# Fitting a minibinder to the face of a helix bundle

The surface this binder covers is a largely helical face of a bacterial four helix bundle protein, where aromatic and aliphatic side chains lie among charged ones. The binder is a small helical protein of 84 residues.

The target sequence: MRPHEKLDVWCKAMDFVVTVYKATESFPKEERFGLTSQIRRAAVSVPANIAEGAARRSSKEFIHFISNAQGSASELETELLIAQHLGYLRESDYFEMRETLDNIGRMLIGMTHHLEKSVNREPYTVTRQNWFSLVTVYGSRFTAFSASAAASHRQ

The starting binder: DDDDDDEADEFIELVLKLLRRIERLAKNKKKAKRYIKLLRLIVKDAEEDDEFDEEWQQRLIRIMIAVIEILRKQNDDDDDDDDQ

Predicted structure:
Amino acid sequence: MRPHEKLDVWCKAMDFVVTVYKATESFPKEERFGLTSQIRRAAVSVPANIAEGAARRSSKEFIHFISNAQGSASELETELLIAQHLGYLRESDYFEMRETLDNIGRMLIGMTHHLEKSVNREPYTVTRQNWFSLVTVYGSRFTAFSASAAASHRQ
Amino acid sequence: DDDDDDEADEFIELVLKLLRRIERLAKNKKKAKRYIKLLRLIVKDAEEDDEFDEEWQQRLIRIMIAVIEILRKQNDDDDDDDDQ
Repeated sequence: MRPHEKLDVWCKAMDFVVTVYKATESFPKEERFGLTSQIRRAAVSVPANIAEGAARRSSKEFIHFISNAQGSASELETELLIAQHLGYLRESDYFEMRETLDNIGRMLIGMTHHLEKSVNREPYTVTRQNWFSLVTVYGSRFTAFSASAAASHRQ
Repeated sequence: DDDDDDEADEFIELVLKLLRRIERLAKNKKKAKRYIKLLRLIVKDAEEDDEFDEEWQQRLIRIMIAVIEILRKQNDDDDDDDDQ
């Protein structure tokens, strides 16, 4: 799979998070830590799982994170439907959001199919290597060794 | 309880540092401004919502790093065009 194809679905997922944040601005204050929070977290989880999977070395690991992204998208669809039934979302807004989410879901399924056919053919580009290094450094935060371990990246 | 407060402060400091870096890399690009606004809203949710545990914090950081890498690549492409 080419790096820009991973970026395309990630960008669509990020744009959808913006849409979700805008759509939930008008939800009742009573939902701020309830349905609004749950919808926003599910929306954020989609691009987060794509980014995590893209930082992994193997197609199997990437497929695992795509599966997590699909689960978050399914949860989000259900929560948006609940919001529409409660009157928080207009029916037309819900259908537009569902159509976008369905499109993202189809792209994730396509990525899984591609990865299942391509054993160890994922590109190790400079951009992918940078993602992995940055995630490790900031995720570990307290390991000064991460800066010293830059020399071991030759493998 | 002091350790818990210190860890939360360290996460917020890291996120604010990453936000400032994103703002510098974004320059005046319209798409990047949109992502900066979104990231600020997510940070506010994380500060106010006890459900933002360590796994969520790592997910937010991964998104911010992804934004940084995209902006760096866009800036590098722009700089290469300056060679005439």

Every structure and every gain or loss of binding here is a computed prediction that no measurement has checked. Each trial places one or two mutations in the parent, the best design so far, and is judged against it.

At the start, the binder's helix 1 leans on target Y138, while helix 2 runs across target M14, V17, V18 and Y21. The loop after it meets target F33, S37 and R41, and helix 3 stretches from target R41 past A48 to W10 and W131.

## Helix 1, helix 2 and the loop

What happens if helix 1 takes E to L at position 10 and L to F at position 18? The modelled interaction gets much weaker. In the parent, binder E10 has no lasting contact with the target, and binder L18 rests against target Y138. The variant cannot be placed with confidence, so it offers no contacts to compare. A ring at 18 may be too bulky, or losing a charge at 10 may disturb the binder itself.

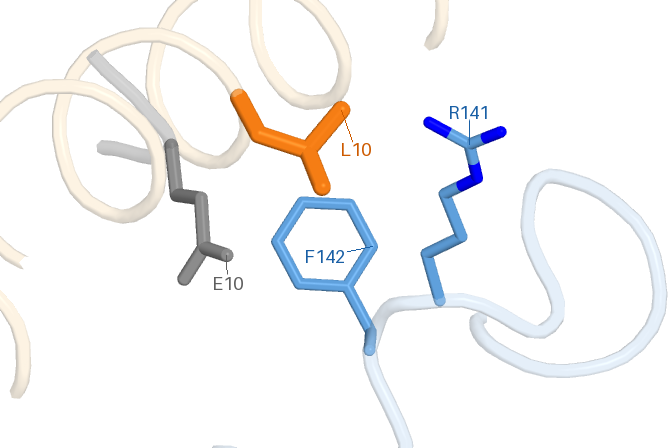
E to L at position 10 near target R141 and F142, with the old side chain gray, the new one orange and target residues blue. Only one of the repeated predictions is pictured each time, with dashes for its possible hydrogen bonds; the text follows the consensus of the predictions, so the two can differ.

How does the binder fare with L to F at position 38, in helix 2, and R to Y at position 62, in helix 3? Predicted binding weakens. Binder F38 keeps the leucine's hold on target V17, V18 and Y21 and also reaches M14. Binder Y62 lies against target A51, E52 and V135 but cannot make the arginine's salt bridge to E52, and binder F52 leaves target R41. Touching more residues need not mean fitting better: either ring may hold the helices apart.

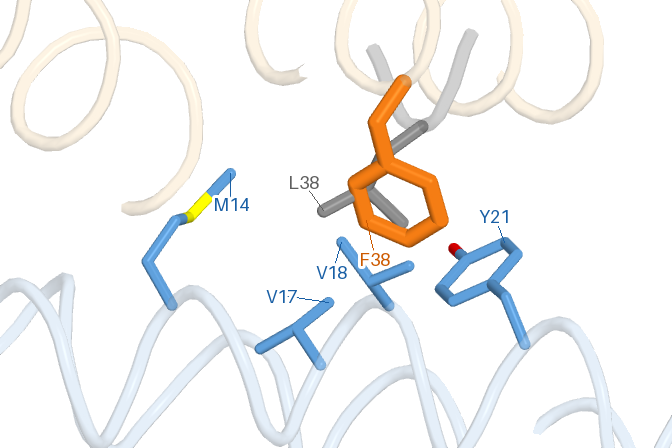
L to F at position 38, with target M14, V17, V18 and Y21.

And D to R at position 49, in the loop, with E to F at position 69, in helix 3? The modelled interaction is far weaker, and no reliable pose emerges. The parent's D49 touches target F33, hydrogen bonds to S37 and pairs with R41, while its E69 lies against target W131. An arginine at 49 would face a charge like its own, a plausible cause, though the new ring at 69 may contribute.

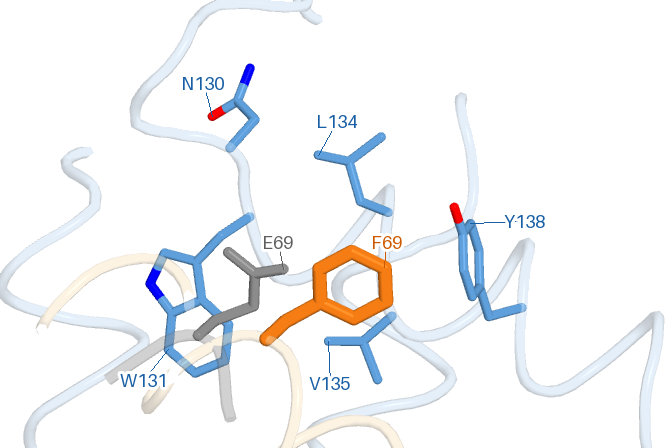
E to F at position 69, with target W131, L134, V135 and Y138.

What of K to E at position 44, in helix 2, together with E to R at position 51, in the loop? This pair weakens the modelled interaction. Binder K44 only grazes target R32, and E44 finds no lasting partner. Binder R51 trades the glutamate's salt bridge with target R41 for a hydrogen bond to the backbone of target F33. The binder shifts, and its F52 comes off R41. The loop probably needs acidic residues to suit this arginine-rich patch.

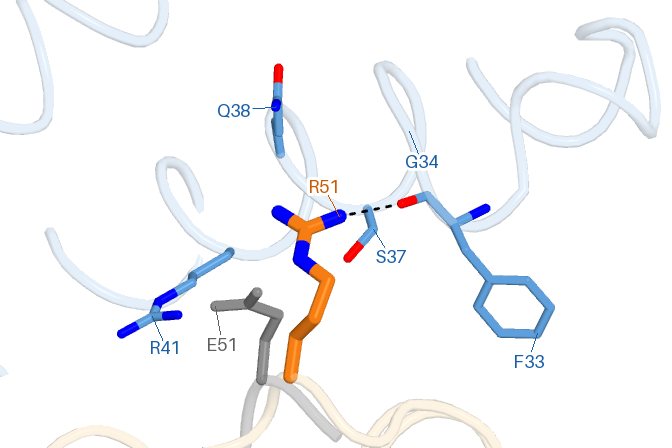
E to R at position 51, with target F33, S37 and R41.

## The middle of the face and helix 3

What follows from D to L at position 45, in helix 2, and I to V at position 63, in helix 3? Computed binding falls sharply, leaving the binder's placement uncertain. In the parent, D45 hydrogen bonds to target Y21 and forms a salt bridge with target R40, neither of which a leucine side chain can do. Binder I63 sits against target M14 and A48, where valine would fill less space. Either loss could matter.

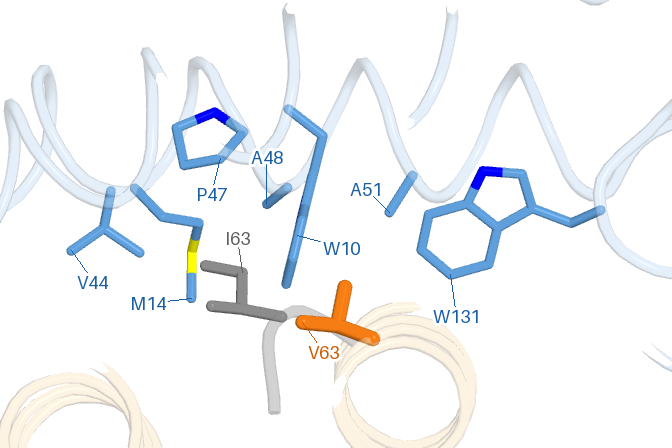
I to V at position 63, with target M14, V44, P47 and A48.

Now take R to A at position 62 and A to G at position 66, both in helix 3: which way does it go? The modelled interaction gets stronger, and this design becomes the parent. Binder R62 pairs with target E52 but also sits near the like charge of target R56, whereas A62 merely brushes target A48, A51, E52 and V135. Binder A66 rests on target W10 and W131, whereas G66 just skims W10 and F132.

Meanwhile binder R59 gains a hydrogen bond to target S45, and binder I63 reaches target P47. Smaller residues may let the helix settle closer. That would fit the earlier loss with tyrosine at 62, which also removes the charge but remains bulky. Neither mutation is tried alone, so the gain belongs to the pair.

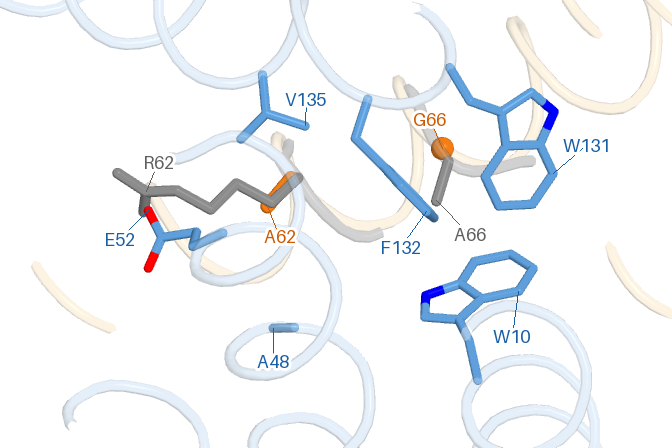
R to A at position 62 and A to G at position 66, with target W10, A48, E52, W131, F132 and V135.

How does this parent take D to I at position 45 and I to S at position 63? The modelled interaction becomes much weaker, with no trustworthy pose. The parent's D45 now pairs with target R32 as well as R40 and still bonds to Y21, while its I63 covers target M14, P47 and A48. The variant puts a hydrophobic group among polar partners and a polar group among hydrophobic ones. Both look like mismatches, but their costs cannot be separated.

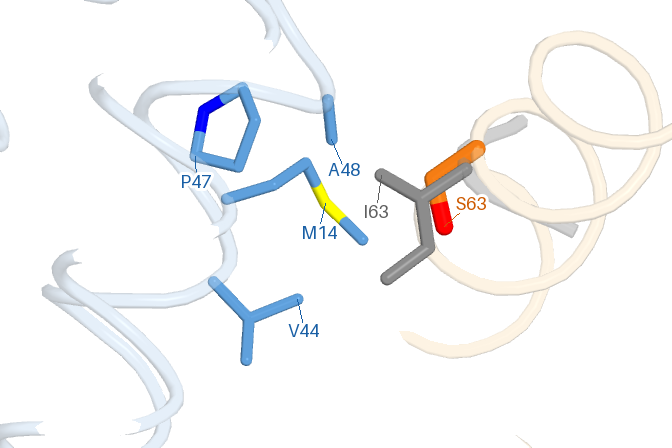
I to S at position 63, with the variant laid onto the parent's pose beside target M14, V44, P47 and A48.

What does K to L at position 73, further along helix 3, do by itself? It weakens predicted binding. Binder K73 has no persistent contact, and L73 only grazes target L7 as the binder shifts. So slight a touch may not repay the changed pose, though the contacts give no firm explanation.

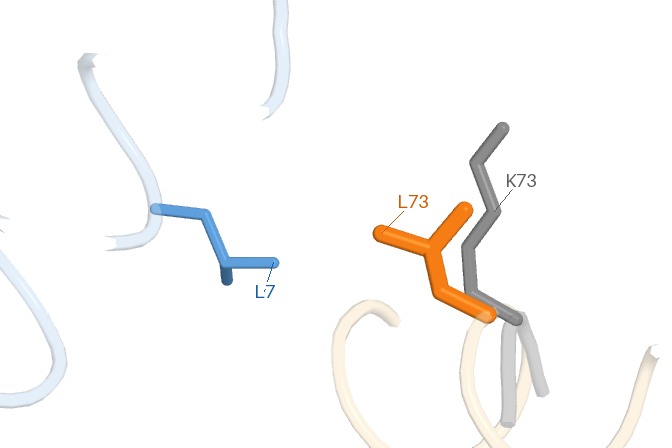
K to L at position 73 near target L7, with the old binder laid onto the new pose.

## The target's first helix

What comes of F to Y at position 11, in helix 1, and Y to F at position 35, in helix 2? The modelled interaction weakens greatly. Binder F11 leans on target F142, a contact that Y11 fails to hold. Binder F35 still touches target M14, but without the hydroxyl it loses the hydrogen bond to target D15. Binder F52 also lets go of target R41. A hydroxyl may be useful at 35, unwelcome at 11, or both.

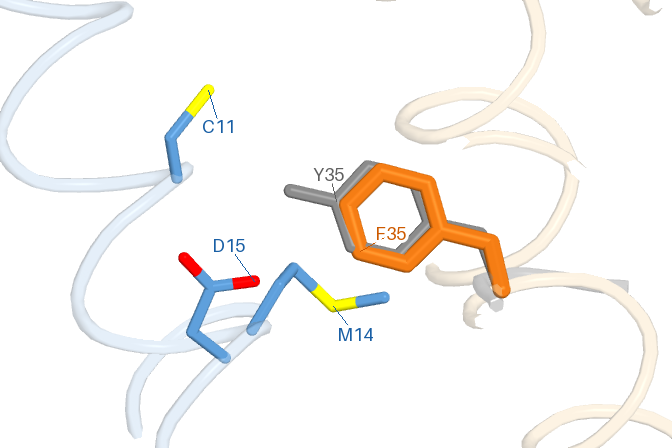
Y to F at position 35, with target C11, M14 and D15.

And I to Y at position 70, in helix 3, on its own? Here the modelled interaction gets stronger, and Y70 is carried forward. The isoleucine touches target L7, W10 and W131, while the tyrosine keeps L7 and W10 and exchanges W131 for C11. Binder Y35 now meets target W10 as well. The broad ring probably covers this hydrophobic patch better, enough to outweigh losses elsewhere, including the salt bridge from binder R34 to target D15.

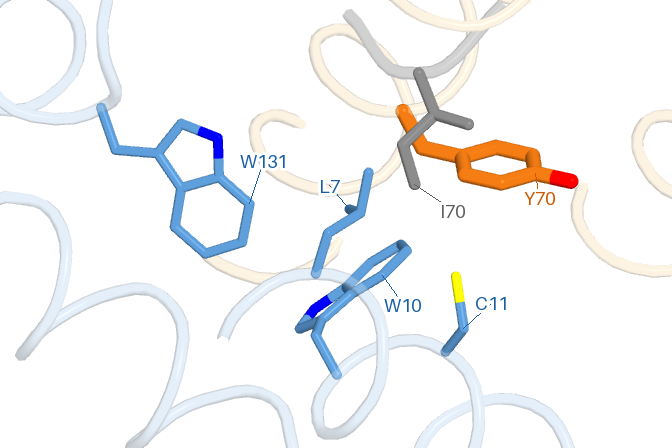
I to Y at position 70, with target L7, W10, C11 and W131.

## The stretch from target R41 to A48

Does W to F at position 56, near the start of helix 3, make a difference? The modelled interaction stays about the same, so the parent stands. Binder W56 rests on target R41 and V44, and the smaller F56 keeps only R41. Binder F52 gains target R40, while binder Y70 loses target L7. These changes seem to balance, suggesting that either ring can serve.

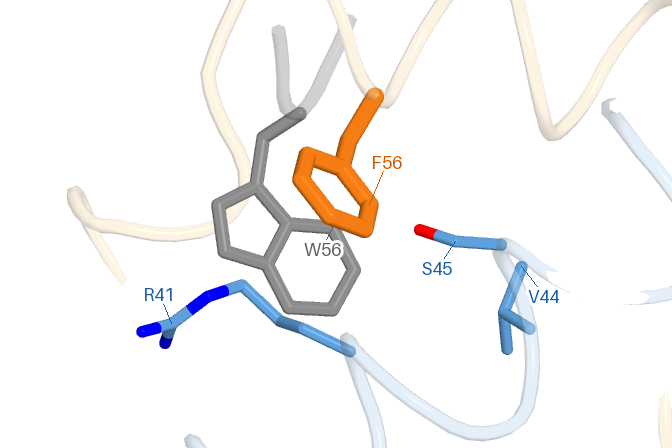
W to F at position 56, with target R41, V44 and S45.

What about L to E at position 18 combined with I to L at position 63? Predicted binding hardly moves, and neither mutation is kept. Binder L18 has no stable contact in this parent, whereas E18 forms a salt bridge with target R141, though binder R21 now lies near that same positive charge. Binder L63 holds target P47 and A48 but loses M14. With binder E51 gaining a salt bridge to target R41 and binder L14 leaving target Y138, gains and losses may cancel.

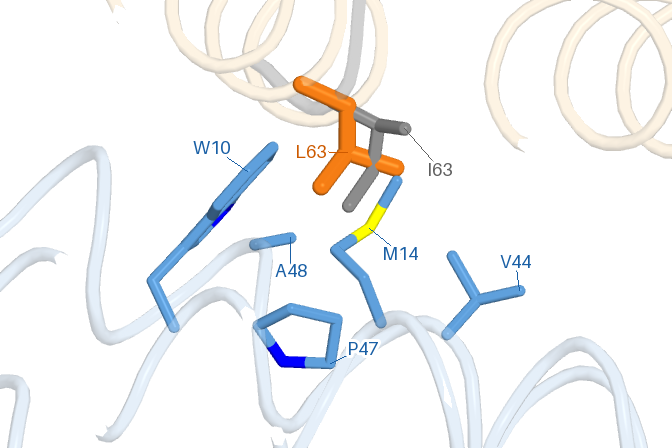
I to L at position 63 in the double variant, with target M14, V44, P47 and A48.

Then what does I to L at position 63 do alone? The modelled interaction is essentially unchanged, and the parent keeps its isoleucine. Binder L63 touches target M14, P47 and A48 just as I63 does, and binder R34 regains its salt bridge to target D15. The site appears to accept either shape of a hydrophobic side chain this size.

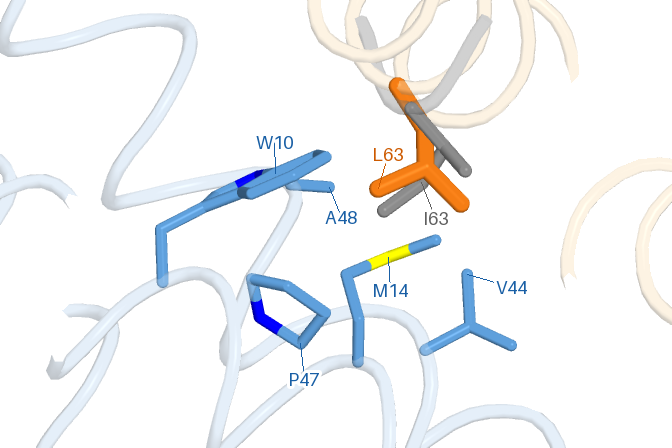
I to L at position 63 alone, with target W10, M14, P47 and A48.

## Along the binder's three helices

Where do Y to S at position 35 and I to M at position 68, in helix 3, lead? To a far weaker modelled interaction. Binder Y35 lies on target W10 and M14 and hydrogen bonds to D15, and the short serine sustains none of this. Neither residue at 68 holds a target contact. The binder shifts, its K31 losing target D15 and its L14 losing target Y138. The missing tyrosine is the likelier cause, in line with the earlier loss involving F35, although both trials carry a second mutation.

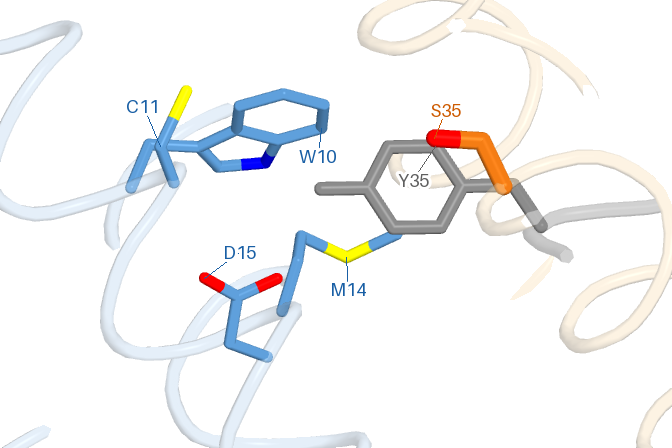
Y to S at position 35, with target W10, C11, M14 and D15.

What is the effect of R to K at position 72 and D to A at position 79, toward the end of helix 3? Computed binding remains much as it is, and the parent is retained. Neither position engages the target consistently before or after, which probably explains the indifference.

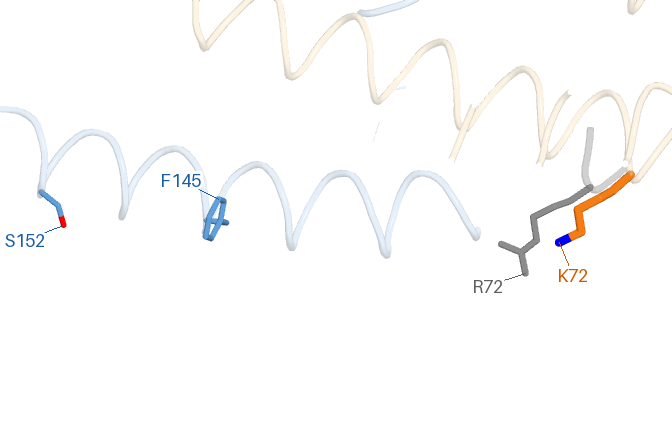
R to K at position 72, with target F145 and S152.

What if W to F at position 56 comes with R to K at position 59? The modelled interaction strengthens, and both mutations enter the parent. Binder F56 now touches target R41 and V44, as the tryptophan does. Binder K59 gives up the arginine's hydrogen bond to target S45 and instead lies against S45 and A48. The pose shifts, and binder E51 gains both a backbone hydrogen bond and a salt bridge to target R41. Since F56 alone makes little difference, the gain points to K59, by itself or with F56. The slimmer side chains may let the loop approach R41 more closely.

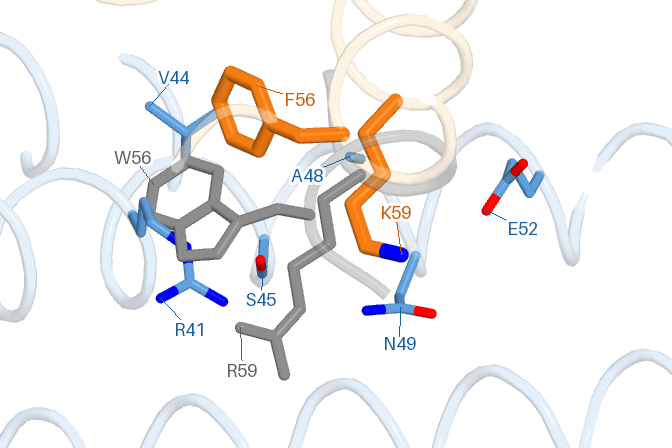
R to K at position 59 and W to F at position 56, with target R41, V44, S45 and A48.

How does L to E at position 18 fare alone in this parent? The modelled interaction gets weaker. Binder L18 is back against target Y138 here, and E18 exchanges that contact for a salt bridge to target R141 and a touch on F142. The binder moves, and despite new contacts elsewhere, its R21 loses the hydrogen bond to Y138. The earlier trial with E18 begins from a parent whose L18 has no contact to lose, which may explain why that one shows no net cost.

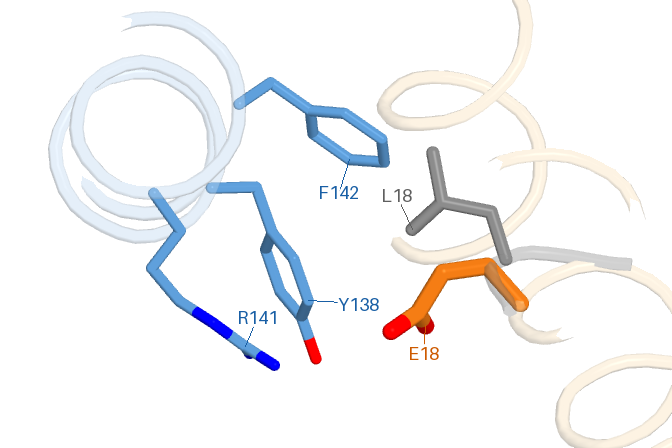
L to E at position 18, with target Y138, R141 and F142.

## The whole interface

The best design carries W to F at position 56, R to K at position 59, R to A at position 62, A to G at position 66 and I to Y at position 70, all in helix 3. Its modelled interaction is far stronger than that of the starting binder, and its interface is predicted with confidence.

Its sequence: DDDDDDEADEFIELVLKLLRRIERLAKNKKKAKRYIKLLRLIVKDAEEDDEFDEEFQQKLIAIMIGVIEYLRKQNDDDDDDDDQ

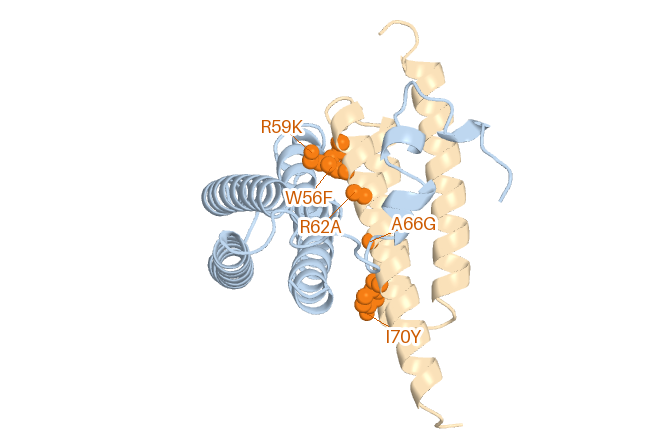
The whole final complex, with the target pale blue, the binder pale orange and the side chains that differ from the start as orange spheres.

So what does this target want from a binder? The predictions favor a hydrophobic middle, with binder L38, L41 and I42 around target Y21, and isoleucine or leucine at 63 against target M14, P47 and A48. They favor tyrosine at 70 over target L7, W10 and C11, and tyrosine at 35, where a ring meets target W10 and M14 and a hydroxyl reaches D15. Acidic residues at binder positions 45, 49 and 51 suit the patch around target R32, R40 and R41, and binder L18 and R21 hold target Y138.

Along helix 3, the predictions favor less bulk: alanine at 62 with glycine at 66, and phenylalanine at 56 with lysine at 59. They disfavor variants with positive charge in the loop, a hydrophobic residue at 45 alongside a smaller one at 63, or rings at both 38 and 62, though this evidence comes from paired mutations. They also argue against giving up the contacts with target Y138 for a salt bridge at the rim.